Student: The target is a RidA family protein from Halobacteria: MRQIETSEVAPSSAPLSQAIVEGDLVFASGQIPREPDGTIITGDIKEQTAQVMENLSSILEESGSSLDNVIKSTVFLTDTEHFDGFNDMYAKYMNEPYPARSAFIVASLARTEIDVEVEVIAKIDE

The starting nanobody, numbered sequentially like the target, is: QVQLQESGGGLVQAGGSLRLSCAASGNTSNINYMGWYRQAPGKEREFVAAILKRGVAWYADSVKGRFTISRDNAKNTVYLQMNSLKPEDTAVYYCASGWGRYWGQGTQVTVSS

Predicted structure:
């Protein structure tokens, strides 16, 4: 089991790793729309999603993987109205074949100004 | 902490082209978002285009197909290629970074009919 950390994603004081590598799999922690300096993005859902996907890409690259190697995405949104904007931006980062995906509406995320969180499981290229 | 300087504005006839540039300086090590906004006289500032460091870009509907945003990450510079310009594109164009926290002073684009 190997811990992954990159300075391209803001550090967390919570008891978590940015990702864990086990075998040829990367388990990335759920990313929120936070810039590397810790600033929370409070714009519309497309802007928040873009920052989340950039964070995931940085973590996966540090792990020896990429968004092209994602096999499962789990998406948390705070309102059904966000699905279209989320999908529009998410699709700009992902290529076919798309990963398996679950998407949920939750009552709240860890910060009240956040409308999206995404976690992924990816493969490491040989 | 980030300073933005636009250039490339000017006067052009309808149907013409201009290329705007915006150079970022200061604390630029992790600049992700760079975007263009514009403000015509008597109107609110409106979104034009944005690009992220990995090249993901999106556009306002009014400029899709005519404007292209690009960036050179090594130079911390974003570009806006504006083709097929129309008089309604006349505005002060602003560069933004930090999801709208940092703004340049703007560059005037005037499209004559």
């Amino acid at each position: 089991m190997r811990q992954i950390e990159t300075s391209e994603v803001a550090p967390s004081s919570a008891p978590l790793s940015q990702a864990i590598v086990e075998g040829d799999l990367v388990f990335a922690s759920g990313q929120i729309p936070r810039e590397p300096d810790g600033t929370i993005i409070t714009g519309d859902i497309k802007e928040q999603t873009a920052q989340v996907m950039e964070n995931l890409s940085s973590i996966l690259e540090e792990s020896g993987s990429s968004l092209d190697n994602v096999i499962k995405s789990t998406v948390f949104l705070t309102d059904t109205e966000h699905f279209d904007g989320f999908n529009d931006m998410y699709a700009k980062y992902m290529n076919e074949p798309y990963p398996a995906r679950s998407a949920f509406i939750v009552a709240s995320l860890a910060r009240t100004e956040i409308d999206v969180e995404v976690e992924v499981i990816a493969k490491i290229d040989e | 902490q980030v300073q933005l300087q636009e250039s490339g504005g000017g006067l052009v006839q309808a149907g013409g082209s201009l290329r705007l540039s915006c150079a970022a300086s200061g604390n630029t090590s992790n600049i992700n978002y760079m975007g263009w906004y514009r403000q015509a006289p008597g109107k609110e500032r409106e979104f034009v285009a944005a690009i992220l460091k990995r090249g993901v870009a999106w556009y306002a509907d009014s400029v899709k197909g005519r404007f292209t945003i690009s960036r050179d990450n090594a130079k911390n510079t974003v570009y806006l290629q504006m083709n097929s310009l129309k008089p309604e594109d006349t505005a002060v164009y602003y560069c933004a970074s930090g999801w709208g926290r940092y703004w340049g002073q703007g560059t005037q684009v005037t499209v004559s009919s």

Tutor: The structures and binding effects here, however plausible, are computed rather than measured.

Student: Binder Asn30 rests against target Pro36. Does N30R bring stronger binding than the starting design's?

Tutor: No, predicted binding is about the same, so Asn30 stays. Arg30 only grazes target Ser7 and Pro36, and binder Lys53 loses its salt bridge to target Glu8.

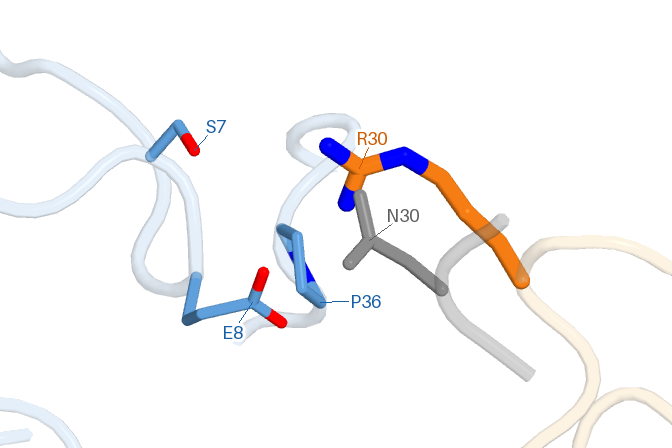
N30R near target Ser7, Glu8 and Pro36, with the old side chain gray, the new orange and target residues blue. Here and below, any dashes link polar atoms that lie close in one sampled model; the text goes by what most predictions agree on, which may be fewer bonds.

Student: Binder Arg101 salt-bridges target Glu35 and hydrogen-bonds to Thr39. Would R101S bind better or worse?

Tutor: Far worse, by prediction. No reliable bound arrangement emerges, perhaps because serine lacks the reach and charge to hold this acidic loop.

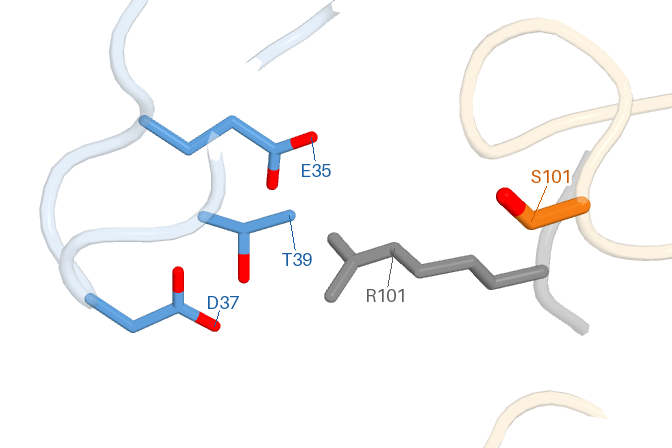
R101S beside target Glu35, Asp37 and Thr39.

Student: Binder Trp99 lies against target Glu35, Ile41 and Glu47 and hydrogen-bonds to Gln51. Could W99Y cost some grip?

Tutor: No, the modelled grip tightens greatly, making this the current lead. Tyr99 keeps the same contacts, so they alone don't explain the gain. Its smaller ring may let the binder settle differently: binder Trp58 now reaches target Glu47, and the binder's Ala57 backbone bonds to target Lys92.

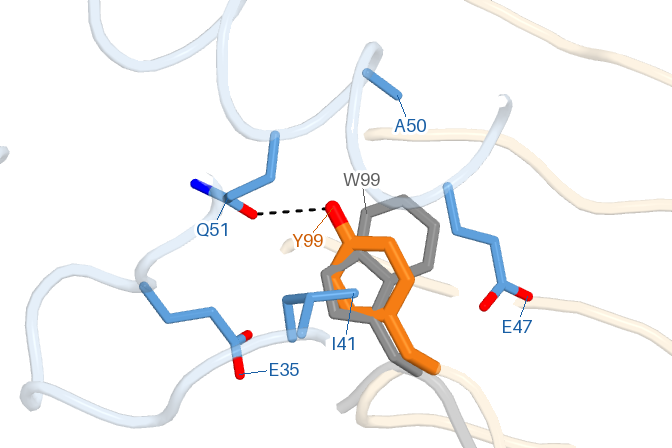
W99Y among target Glu35, Ile41, Glu47 and Gln51.

Student: Binder Val56 touches target Lys92 and Tyr93, while Tyr99 occupies the site just described. Is binding lost with V56D/Y99W?

Tutor: Yes, predicted binding falls sharply, with no dependable pose. Restoring tryptophan undoes a large gain, so aspartate's own effect is unclear.

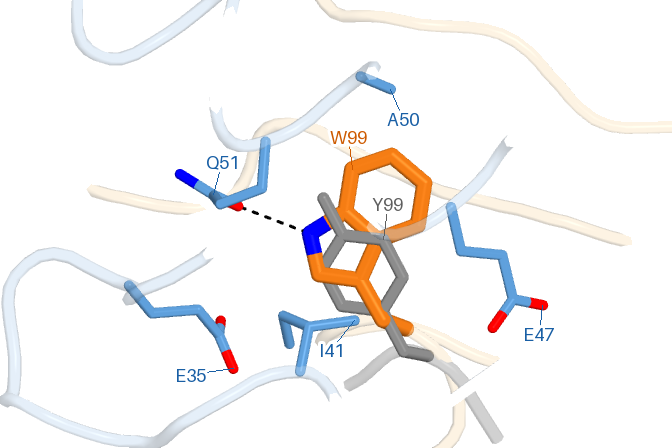
Y99W among target Glu35, Ile41, Glu47 and Gln51.

Student: Tell me if V56S alone, at that contact with target Lys92 and Tyr93, compromises binding.

Tutor: Yes, severely in the prediction, and the binder's placement becomes uncertain. Valine probably supplies nonpolar packing against the lysine's carbon chain and the tyrosine ring that small, polar serine cannot.

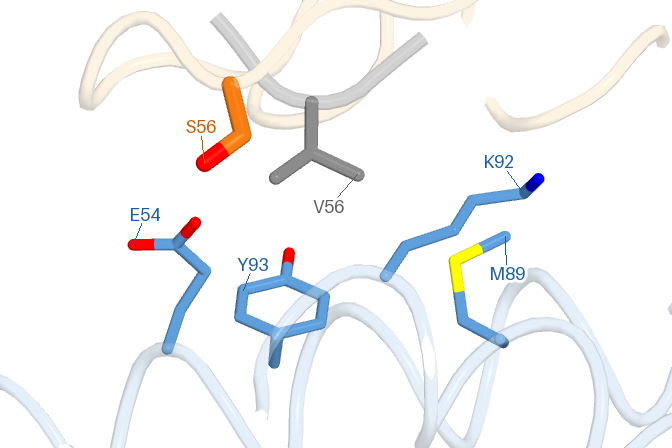
V56S near target Lys92 and Tyr93.

Student: Binder Tyr33 just brushes target Glu47, which binder Tyr99 also contacts. Does Y33W/Y99W bind more strongly than the current lead?

Tutor: No, computed binding is much weaker. Trp33 finds no lasting partner, and although Trp99 keeps its site, binder Trp58 loses target Glu47 and Ala50. The reversion could account for the drop by itself.

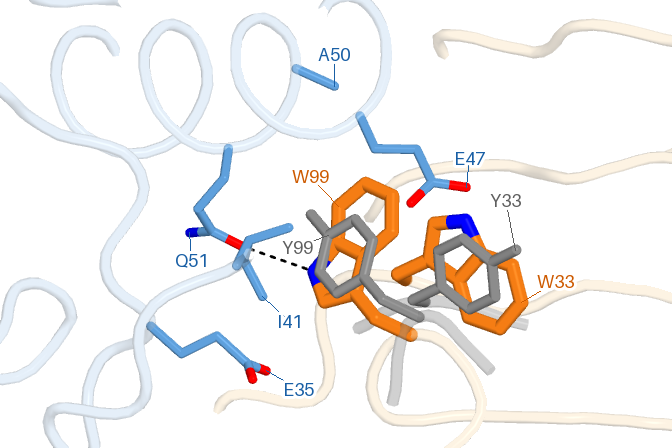
Y33W/Y99W near target Glu35, Ile41, Glu47 and Gln51.

Student: Binder Leu52 sits against Ala50 and Glu54 on a target helix. If I order L52I, should I expect better or worse binding?

Tutor: Neither; expect about the same, so Leu52 stays. Isoleucine covers the same residues, suggesting some tolerance for nonpolar shape.

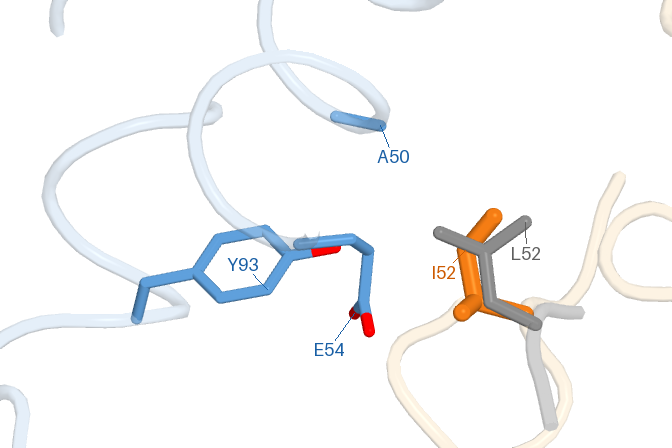
L52I beside target Ala50, Glu54 and Tyr93.

Student: Binder Gly98 has no stable target contact. Could G98N loosen the grip?

Tutor: No, the predicted grip tightens, and G98N joins the current lead. Asn98 hydrogen-bonds to target Glu35, binder Arg101 adds a salt bridge to target Asp37, and binder Lys53 regains target Glu8. The amide probably helps secure the acidic loop.

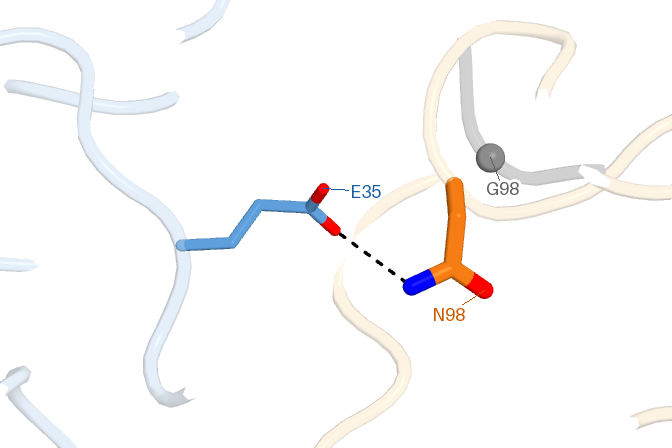
G98N beside target Glu35.

Student: Binder Lys53 pairs with target Glu8, and binder Val56 meets target Lys92 and Tyr93. Is binding lost with K53R/V56W?

Tutor: Yes, modelled binding declines steeply. Arg53 pairs with target Glu54 instead, while Trp56 keeps valine's partners. Binder Leu52 and Arg54 lose their packing against that glutamate, so added bulk may shift the interface, though neither mutation is isolated.

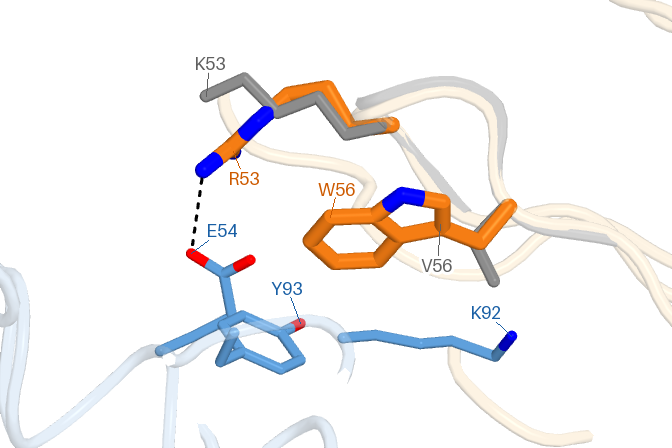
K53R/V56W near target Glu54, Lys92 and Tyr93, with the old binder overlaid on the new pose.

Student: Binder Leu52 covers target Ala50 and Glu54, and binder Tyr99 hydrogen-bonds to target Gln51. Tell me if L52V/Y99F compromises binding.

Tutor: Yes, predicted binding weakens. Val52 no longer reaches Ala50, and Phe99 keeps the ring packing but lacks the hydroxyl for Gln51. Either loss could be responsible.

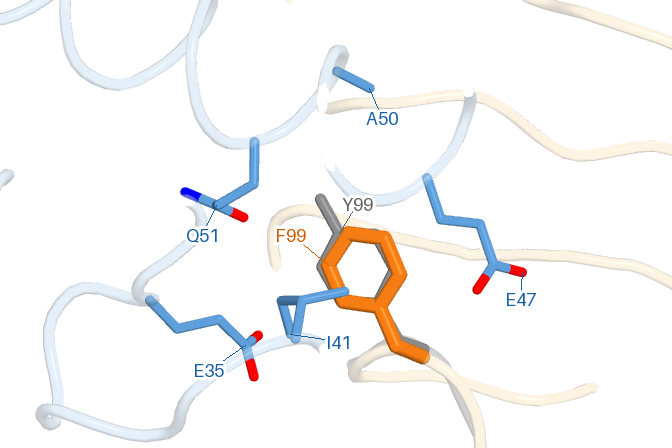
Y99F among target Glu35, Ile41, Glu47 and Gln51.

Student: Binder Tyr33 now leans on target Glu47, along the helix that binder Leu52 touches. Does Y33F/L52M bring stronger binding?

Tutor: Yes, stronger binding is predicted, and both enter the current lead. Each keeps its predecessor's partners, while the backbone of binder Arg54 gains a hydrogen bond to target Glu54. The pair may fit the helix more comfortably, but the credit can't be divided.

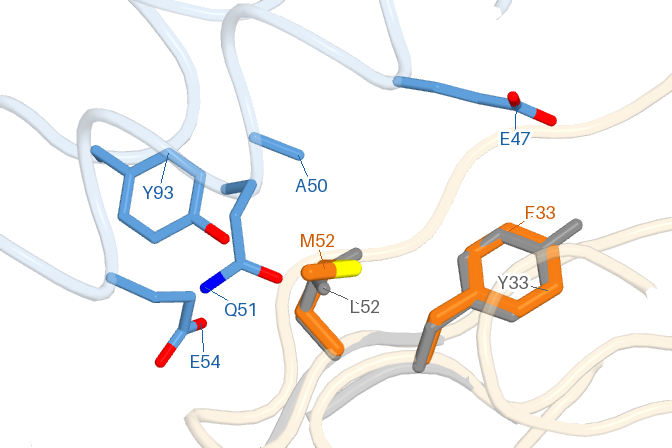
Y33F/L52M beside target Glu47, Ala50 and Glu54.

Student: Binder Asn30 and Lys53 contact target Pro36 and Glu8, respectively. Does N30R/K53I bind better or worse?

Tutor: Neither; the prediction is about level, and the current lead stands. Ile53 merely skims target Glu54, but Arg30 takes over the Glu8 salt bridge, which may compensate.

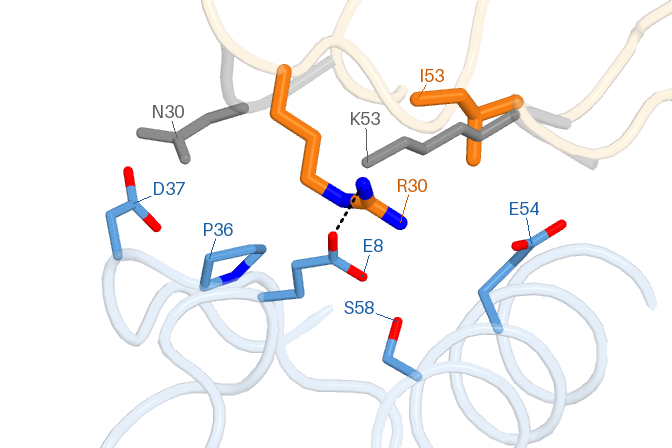
N30R/K53I near target Glu8, Pro36 and Glu54.

Student: Binder Tyr99 nestles among target Glu35, Ile41, Glu47 and Gln51. Could Y99D cost some grip?

Tutor: Yes, the computed grip loosens greatly. Asp99 touches Ile41 and bonds to the target's Thr42 backbone, but sits near negatively charged Glu47. Repulsion and lost ring packing probably both hurt.

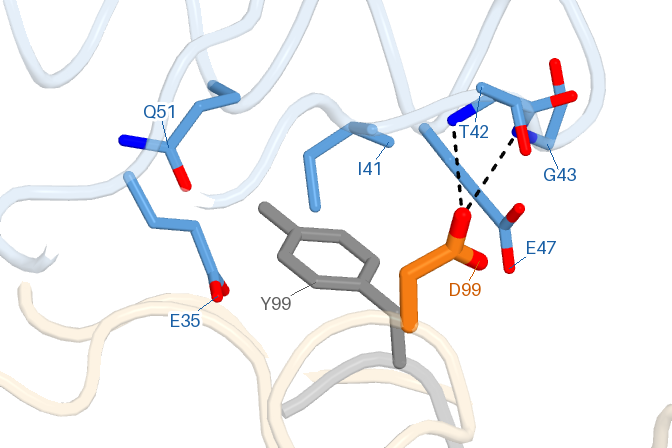
Y99D near target Ile41, Thr42 and Glu47.

Student: Binder Asn32 and Phe33 rest on target Gln51 and Glu47, respectively. Is binding lost with N32P/F33N?

Tutor: Yes, predicted binding declines. Pro32 contacts target Glu35 instead, Asn33 has no consistent partner, and binder Lys53 lets go of target Glu8. Losing the ring or constraining the loop could explain it.

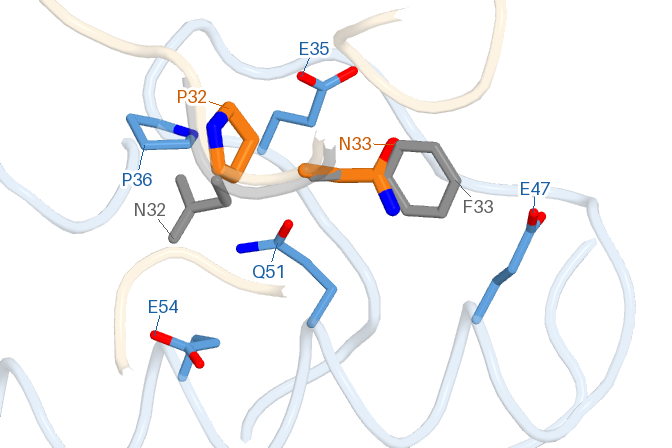
N32P/F33N near target Glu35, Glu47 and Gln51.

Student: Binder Tyr99 has acidic neighbors in target Glu35 and Glu47. Tell me if Y99R compromises binding.

Tutor: Yes, heavily, according to the prediction. Arg99 salt-bridges Glu47 but gives up tyrosine's other contacts, and binder Arg101 loses its bridge to Glu35. Complementary charge apparently cannot replace the ring's fit.

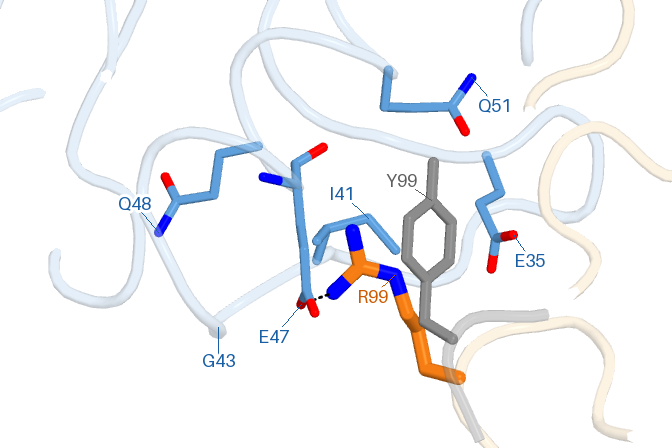
Y99R among target Glu35, Ile41, Glu47 and Gln51.

Student: Binder Asn98 and Tyr99 hydrogen-bond to target Glu35 and Gln51, respectively. Does N98Q/Y99P strengthen binding?

Tutor: No, modelled binding weakens. Gln98 bonds to target Glu35 and Asp37, but Pro99 retains only target Ile41 and Glu47, and binder Arg101 loses its Glu35 bridge. Those losses seem to outweigh glutamine's added contacts.

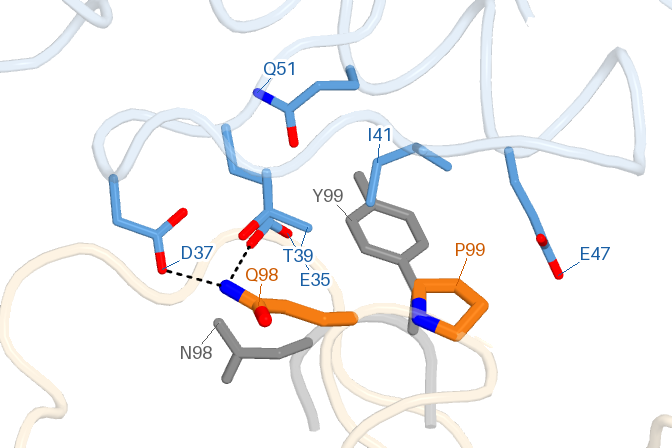
N98Q/Y99P near target Glu35, Asp37, Ile41 and Glu47.

Student: Which design comes out best overall?

Tutor: Y33F/L52M/G98N/W99Y, which has a confidently modelled interface and is predicted to bind far better than the start: QVQLQESGGGLVQAGGSLRLSCAASGNTSNINFMGWYRQAPGKEREFVAAIMKRGVAWYADSVKGRFTISRDNAKNTVYLQMNSLKPEDTAVYYCASNYGRYWGQGTQVTVSS

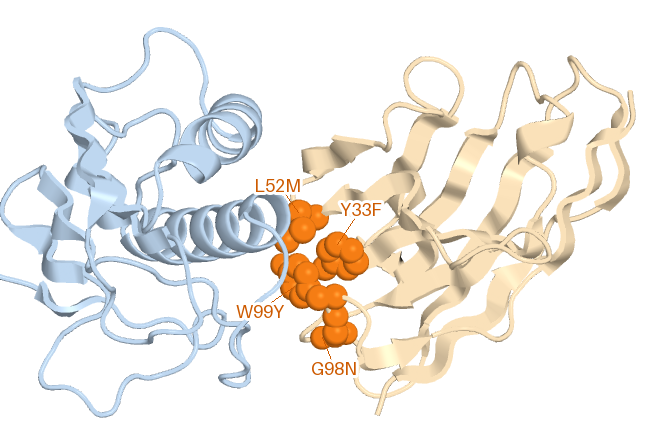
The whole final complex, with the target pale blue, the binder pale orange and the mutated side chains as orange spheres.

Student: What does this target want from a binder?

Tutor: The predictions favor tyrosine at binder position 99, combining ring packing with a hydrogen bond to target Gln51. Beside it, they favor Asn98 and Arg101, offering hydrogen bonds and positive charge to the target loop carrying Glu35, Asp37 and Thr39.

Along the target's helices, they favor nonpolar binder side chains: Phe33 and Met52 as a pair, and compact Val56. Binder Trp58 adds packing, and binder Arg54 bridges target Glu8, Glu54 and Glu61, though neither position is varied. Another positive charge meets Glu8, apparently about as well from binder position 30 as from 53.

They disfavor serine at binder positions 56 and 101, and tryptophan or a charged residue at 99. Even on this acidic surface, positive charge seems useful only where it preserves the packing.